Client: Which surface does this antibody Fv cover? The target is a Bifidobacterium Immunity protein 35 domain-containing protein.

Target sequence: MDIHEAIKLAEQVYPNMGVFGAAQNDVAWIFGLDFKTAENHPSEVGLPQIAVDKQDGSIHQLTPGTDAFWHYMTPDTEEVPLSSL

Starting Fv: VH: DVQLQESGPSLVKPSQTLSLTCSVTGDSIDNHYWSWIRKFPGNRLEYMGYVPVKSLGYYNPSLKSRISITRDTSKNQYYLDLNSVTTEDTATYYCANNNFDYWGQGTLVTVSA VL: DIVLTQSPATLSVTPGNSVSLSCRASQSIGKLLHWYQQKSHESPRLLIKFASTLLSGIPSRFSGSGSGTDFTLSINSVETEDFGMYFCQQVEQTPVTFGGGTKLEIK

The predicted pose of the binder on its target:
Amino acid sequence: MDIHEAIKLAEQVYPNMGVFGAAQNDVAWIFGLDFKTAENHPSEVGLPQIAVDKQDGSIHQLTPGTDAFWHYMTPDTEEVPLSSL
Amino acid sequence: DVQLQESGPSLVKPSQTLSLTCSVTGDSIDNHYWSWIRKFPGNRLEYMGYVPVKSLGYYNPSLKSRISITRDTSKNQYYLDLNSVTTEDTATYYCANNNFDYWGQGTLVTVSA
Amino acid sequence: DIVLTQSPATLSVTPGNSVSLSCRASQSIGKLLHWYQQKSHESPRLLIKFASTLLSGIPSRFSGSGSGTDFTLSINSVETEDFGMYFCQQVEQTPVTFGGGTKLEIK
Repeated sequence: MDIHEAIKLAEQVYPNMGVFGAAQNDVAWIFGLDFKTAENHPSEVGLPQIAVDKQDGSIHQLTPGTDAFWHYMTPDTEEVPLSSL
Repeated sequence: DVQLQESGPSLVKPSQTLSLTCSVTGDSIDNHYWSWIRKFPGNRLEYMGYVPVKSLGYYNPSLKSRISITRDTSKNQYYLDLNSVTTEDTATYYCANNNFDYWGQGTLVTVSA
Repeated sequence: DIVLTQSPATLSVTPGNSVSLSCRASQSIGKLLHWYQQKSHESPRLLIKFASTLLSGIPSRFSGSGSGTDFTLSINSVETEDFGMYFCQQVEQTPVTFGGGTKLEIK
């Protein structure tokens, strides 16, 4: 799936939030989320990060020490500039 | 088989930058994400952050303006820089993998005039 | 941030007796809690992940239970090598946080 479909899936699960950081690898889109009403939006630091699985669109929270982090935060993860959307 | 070892100064003066190195053996640092954790006097543990991929990383919000975590693949090392330290930054600093099943032995850093 | 409250702060036990250590979370974390042992001058050692999953190489006298906000680490028949600090850690959300620890000491 492409990044726009992945953002829509994330926004359906987190309707009060927007994407303020993005990355990808072979298995997932990775988004940093923040409340749309927040006064400032730190980049990826301190933001909840989620993965959208590229095959099935499932959504996973990415916290160190979890199986989801191990599976989706692969070493080939690369930034996707939001300006390119 | 994976081993981590912290190194750096044991004494840093207030307002300076604390700089530490984690040396990793038994695996490439590019295969995983790696963390810094610290333990204050009185046994309080604090998660500091993990190595970013370019701009994608995580720093504890309590440290975000002062912390930088970087890596050097050719040396198989990753680094902690903590700016503008105070005596409240006195702690034992640990490196660990992001599954928290491999830890370095820790290095005590004292911040004192 | 999610606060983890460990009790008691210190637990004195005679080797051979069994103990239970408590960790309570300020909000529900499901089963996303890990337990660590730290002996004097050593790094933390992961014992139990996800409330109840014992890591390979950890003695079977250790067990974990609980979900939501209340968690327990149990040590059946404490051995002299078990004395030290015990910490819980939540991994439900960032920043991941640790409890203040329970010191297990010889009575």

Consultant: It covers the target's Pro64–Gly65 loop, helical Phe69 and Trp70, and the stretch from Met73 to Glu79, reaching Ala23, Val45 and Gln49 too. Binder residues carry HC or LC for heavy or light chain, each numbered sequentially; unprefixed residues are the target's. All structures, and all verdicts on binding, are computed rather than measured.

Client: With the start as our reference, what do HC Y50V and LC F50R do?

Consultant: Predicted affinity falls. HC Tyr50 hydrogen-bonds to Gln49 and rests against Pro64 and Phe69; valine loses the bond and only grazes that pair. LC Arg50 trades packing against Thr66 and Asp67 for a salt bridge to Asp67, apparently insufficient compensation.

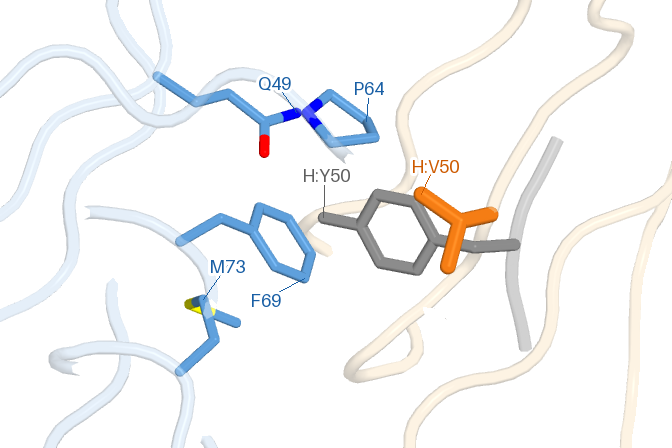
HC Y50V near Gln49, Pro64 and Phe69, with the old side chain gray, the new orange and target residues blue. In every panel, a dashed line is a polar contact in that particular model; only those that persist from model to model count as bonds in the text.

Client: And HC Y33W, Y50K, L56V and Y59Q?

Consultant: Predicted affinity falls sharply. No reliable pose emerges, so the new contacts are unknown. Disturbing both tyrosines around Phe69 is a plausible cause.

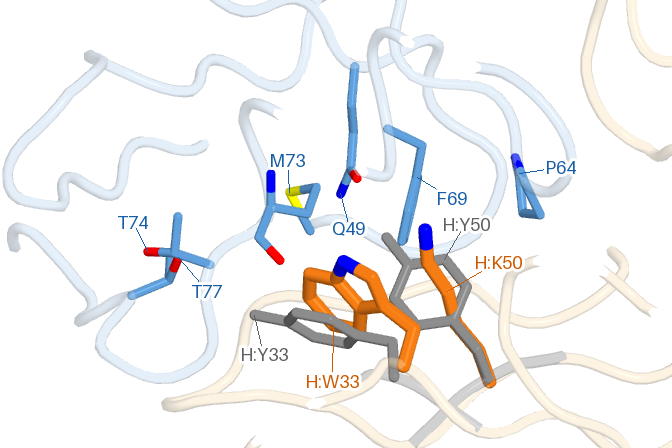
HC Y33W and Y50K overlaid on the reference pose, near Phe69 and Met73.

Client: What about HC D30M with LC E92G?

Consultant: Predicted affinity falls. Either residue at HC 30 merely brushes Pro75, while glycine loses LC Glu92's faint contact with Gln61 and Thr63. Such small differences explain little.

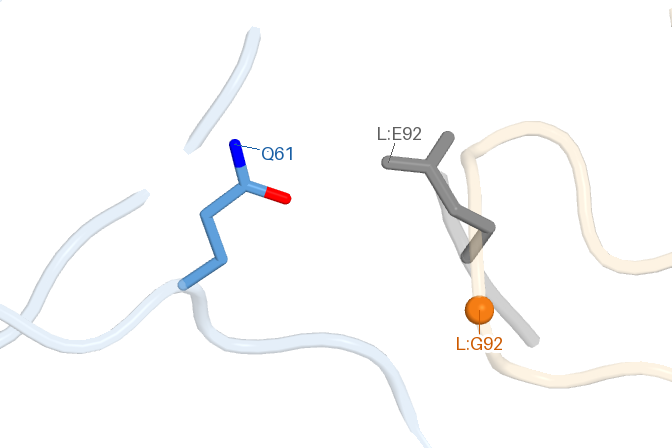
LC E92G beside Gln61.

Client: How do HC D30G, Y33I, Y50F and L56I fare?

Consultant: Predicted affinity holds about level, so the reference stays. HC Phe50 loses the Gln49 bond but retains ring packing, and HC Ile33 keeps only Met73. HC Ile56 moves from Ala23 to Gly21, Ala22, Ile30 and Phe31, and backbone bonds to Glu79 appear nearby. Gains may offset losses.

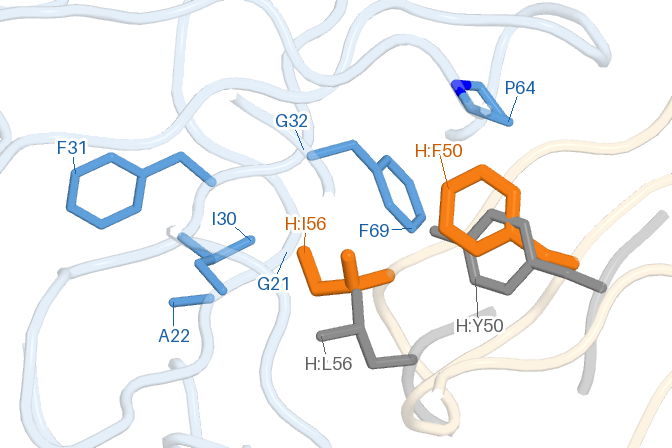
HC L56I and Y50F with Gly21, Ile30, Pro64 and Phe69.

Client: Suppose a candidate combines HC Y33H, Y50S and F100G with LC V91P?

Consultant: Predicted affinity falls steeply, with no dependable pose. The original side chains surround Pro64, Gly65 and Phe69, so replacing them together probably dismantles the central packing.

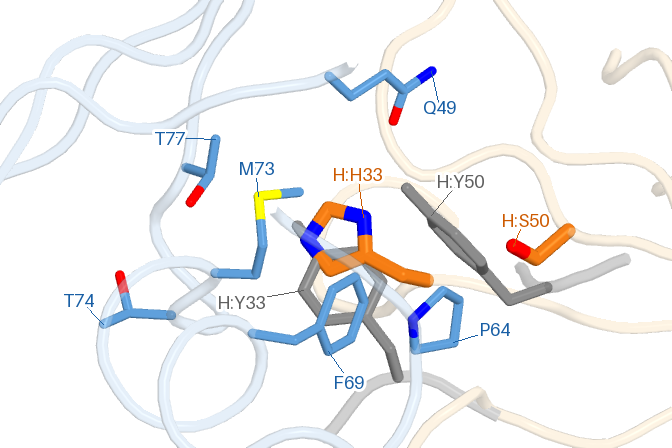
HC Y33H and Y50S near Pro64, Phe69 and Met73.

Client: HC D30N and S55H?

Consultant: Predicted affinity is essentially unchanged, and neither is kept. Histidine preserves serine's hydrogen bond to Glu79 and adds contact with Glu44, while HC 30 still skims Pro75.

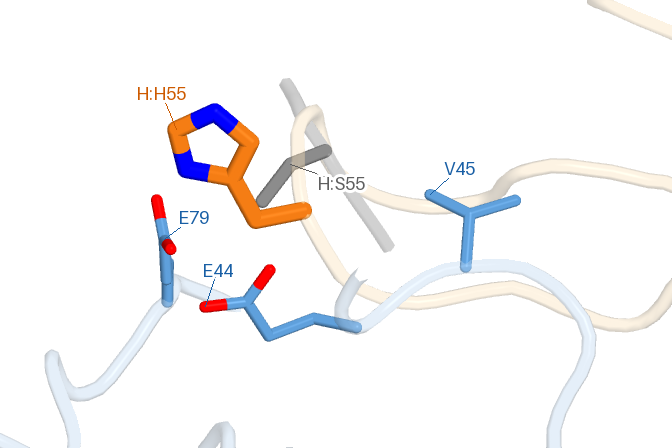
HC S55H with Glu44 and Glu79.

Client: What of HC Y50H, L56Y, G57Y and Y58L?

Consultant: There is a large fall in predicted affinity. The original residues meet Gln49, Pro64, Ala23 and Gly46, but this candidate cannot be placed reliably, leaving the cause unresolved.

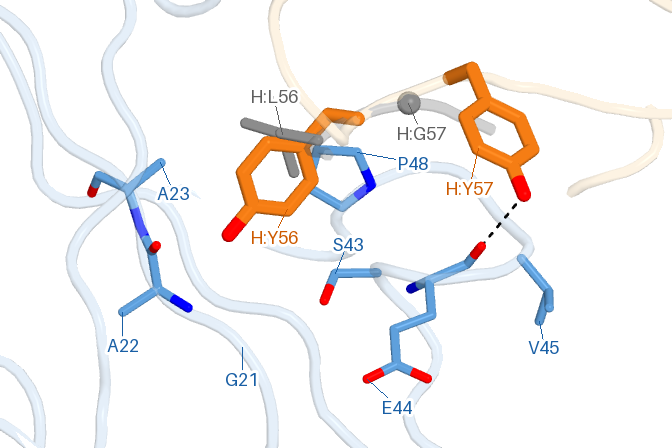
HC L56Y and G57Y near Ala23, Glu44 and Val45.

Client: And LC T94L alone?

Consultant: Predicted affinity rises, making this the reference. Threonine touches Thr63, whereas leucine reaches Pro64, whose nonpolar ring likely suits it. HC Tyr47 relinquishes Pro64, and LC Glu92 gains a backbone hydrogen bond to Gln61.

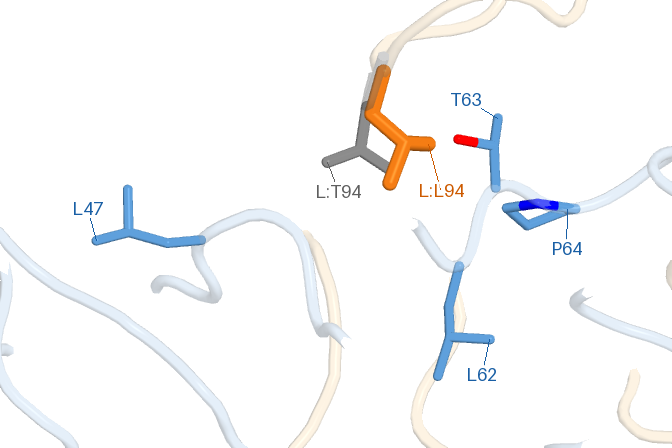
LC T94L beside Thr63 and Pro64.

Client: What follows from HC H32M, W34V and N98Q with LC L32E?

Consultant: Predicted affinity stays about the same, and the reference stands. HC Met32 loses histidine's contact with Trp70, while HC Gln98 picks up Trp70 and preserves the backbone bond to Gly65, perhaps an even exchange. The other two hardly engage the target.

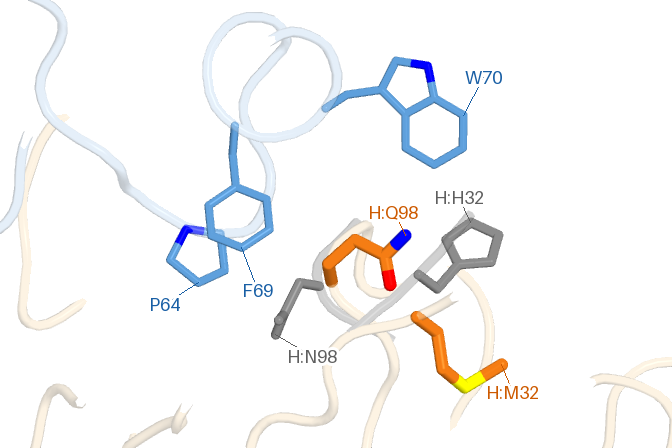
HC N98Q and H32M near Phe69 and Trp70.

Client: How about HC I29V, H32Q, L56I and N99K?

Consultant: Predicted affinity rises, and all four enter the reference. HC Gln32 and Lys99 maintain contact with Trp70, and HC Val29 stays off the target. HC Ile56 keeps Ala23 but exchanges leucine's other contacts for Met73, a reasonable hydrophobic partner. No single mutation can take the credit.

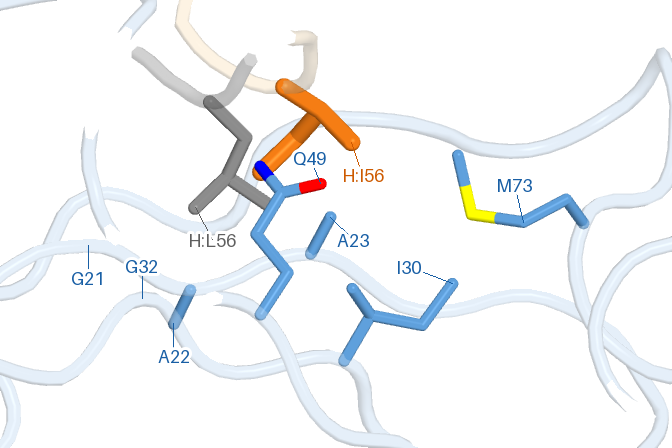
HC L56I among Ala23, Ile30 and Met73.

Client: What does HC S55D do?

Consultant: Predicted affinity falls. Serine hydrogen-bonds to Glu79; aspartate instead puts a negative charge beside that carboxylate, so repulsion is the likely cause. Some contact with Trp70 also disappears.

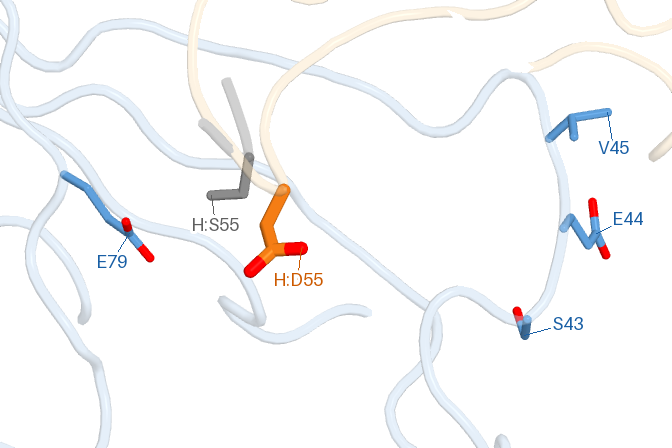
HC S55D near Glu44 and Glu79.

Client: And HC I56Y with G57V?

Consultant: This candidate's predicted affinity falls. Tyrosine abandons Ala23 and Met73 for Gly21 and Gly32, and valine loses glycine's light touch around Val45 and Gln49. The ring may fit poorly, though its effect isn't isolated.

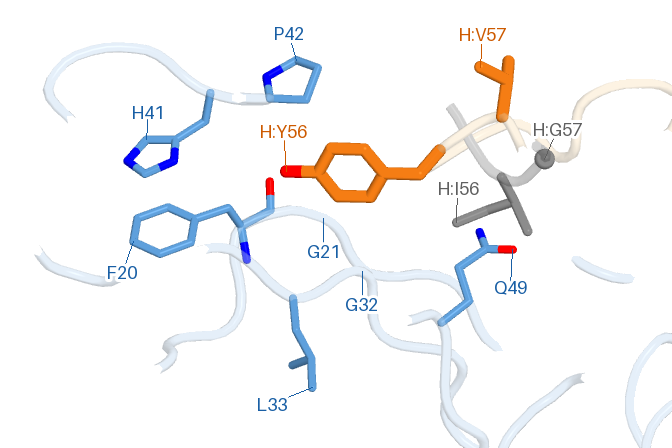
HC I56Y and G57V with Gly21, Gly32 and Gln49.

Client: LC V96F?

Consultant: Predicted affinity falls a long way, and no trustworthy pose remains. Valine sits just within reach of Thr63 and Pro64, so a phenyl ring probably crowds that loop.

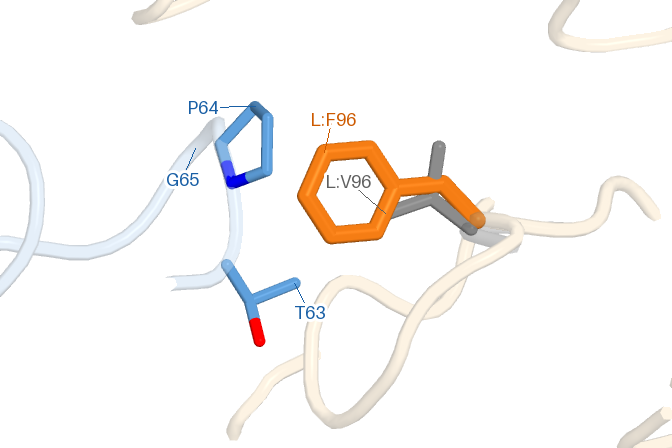
LC V96F overlaid on the reference pose beside Thr63, Pro64 and Gly65.

Client: What happens with HC P52V and G57K?

Consultant: Predicted affinity rises, and both join the reference. HC Val52 leaves proline's partner Val45 for Met73 and Thr77. HC Lys57 makes a backbone hydrogen bond to Gln49, which glycine only grazes. Replacing proline and glycine may reseat the binder's loop; no salt bridge from the lysine appears.

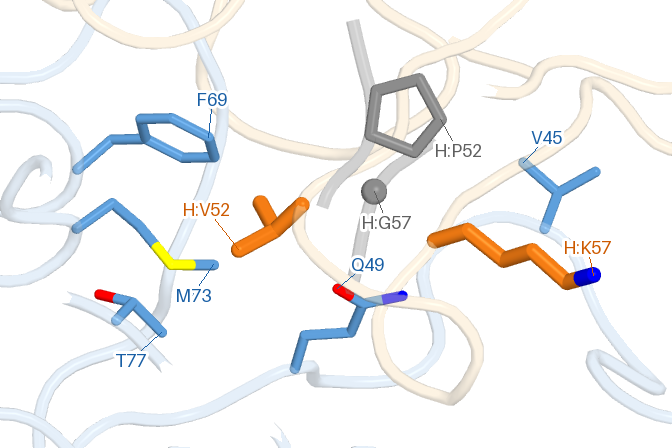
HC G57K and P52V with Gln49, Met73 and Thr77.

Client: And HC N98D?

Consultant: Predicted affinity hardly moves, so asparagine stays. Aspartate loses Trp70 but keeps Phe69 and the Gly65 bond, which links backbones and so plausibly tolerates different side chains.

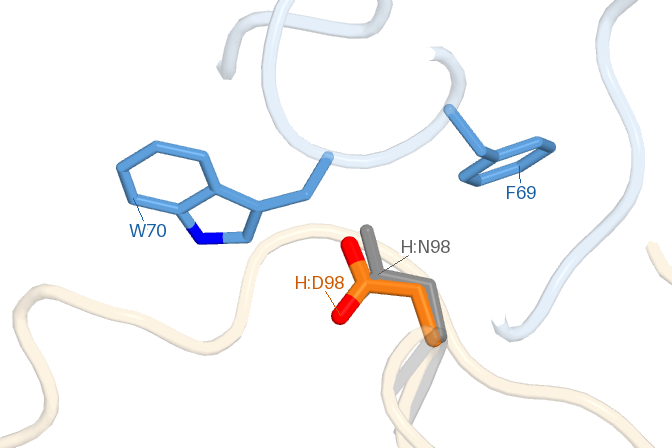
HC N98D beside Phe69 and Trp70.

Client: What about HC Y33S, S35D and S55R with LC F50T?

Consultant: Predicted affinity falls. HC Ser33 touches Phe69 but gives up Met73 and Thr74, HC Arg55 loses the side-chain bond to Glu79, and LC Thr50 lets go of Thr66 and Asp67. HC 35 stays marginal near Pro64. Any of these mutations could contribute.

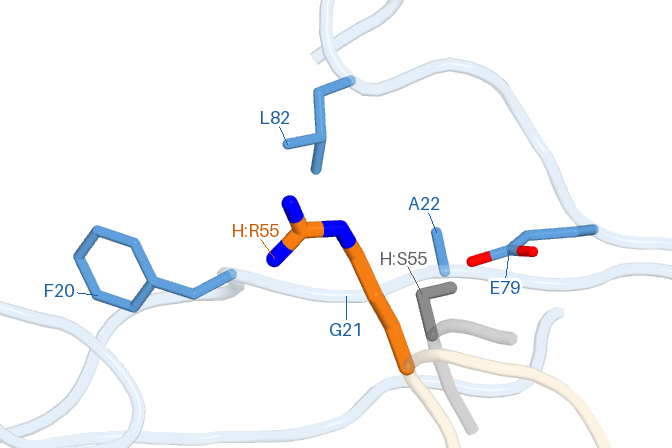
HC S55R near Gly21, Glu79 and Leu82.

Client: Which design comes out best overall?

Consultant: The one carrying LC T94L and HC I29V, H32Q, P52V, L56I, G57K and N99K, with predicted affinity far above the start's.

Its sequence: VH: DVQLQESGPSLVKPSQTLSLTCSVTGDSVDNQYWSWIRKFPGNRLEYMGYVVVKSIKYYNPSLKSRISITRDTSKNQYYLDLNSVTTEDTATYYCANNKFDYWGQGTLVTVSA VL: DIVLTQSPATLSVTPGNSVSLSCRASQSIGKLLHWYQQKSHESPRLLIKFASTLLSGIPSRFSGSGSGTDFTLSINSVETEDFGMYFCQQVEQLPVTFGGGTKLEIK

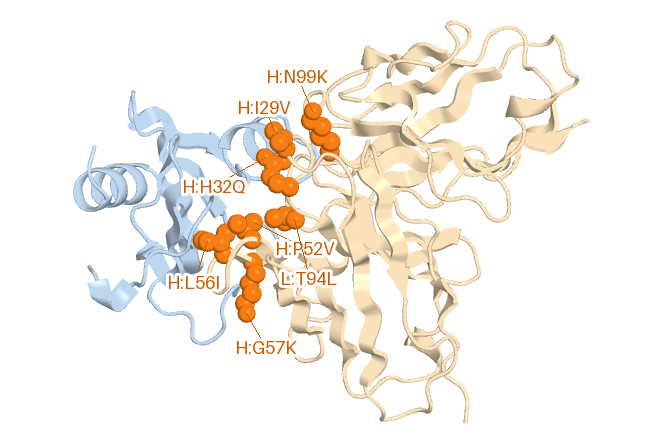
The whole final complex, target pale blue and binder pale orange, with mutated side chains as orange spheres.

Client: So what does this target want from a binder?

Consultant: The predictions favor nonpolar packing around Pro64 and Gly65, from leucine at LC 94, the only gain traced to a single mutation, alongside the retained HC Phe100 and LC Val91. They appear to favor aromatics at HC 50 for Pro64 and Phe69, LC 50 for Thr66 and Asp67, and HC 33 for Met73 and Thr74, although isoleucine there is tolerated in one combination.

Toward Met73 and the target's strands, they favor branched aliphatic residues at HC 52 and 56, with lysine at HC 57 by Gln49, all on evidence from grouped mutations. HC 55 suits a hydrogen-bond donor for Glu79, such as serine or histidine, while HC 98 holds Gly65 through its backbone.

They argue against negative charge at HC 55, a bulky ring at LC 96, possibly tyrosine at HC 56, and stripping several central aromatics at once.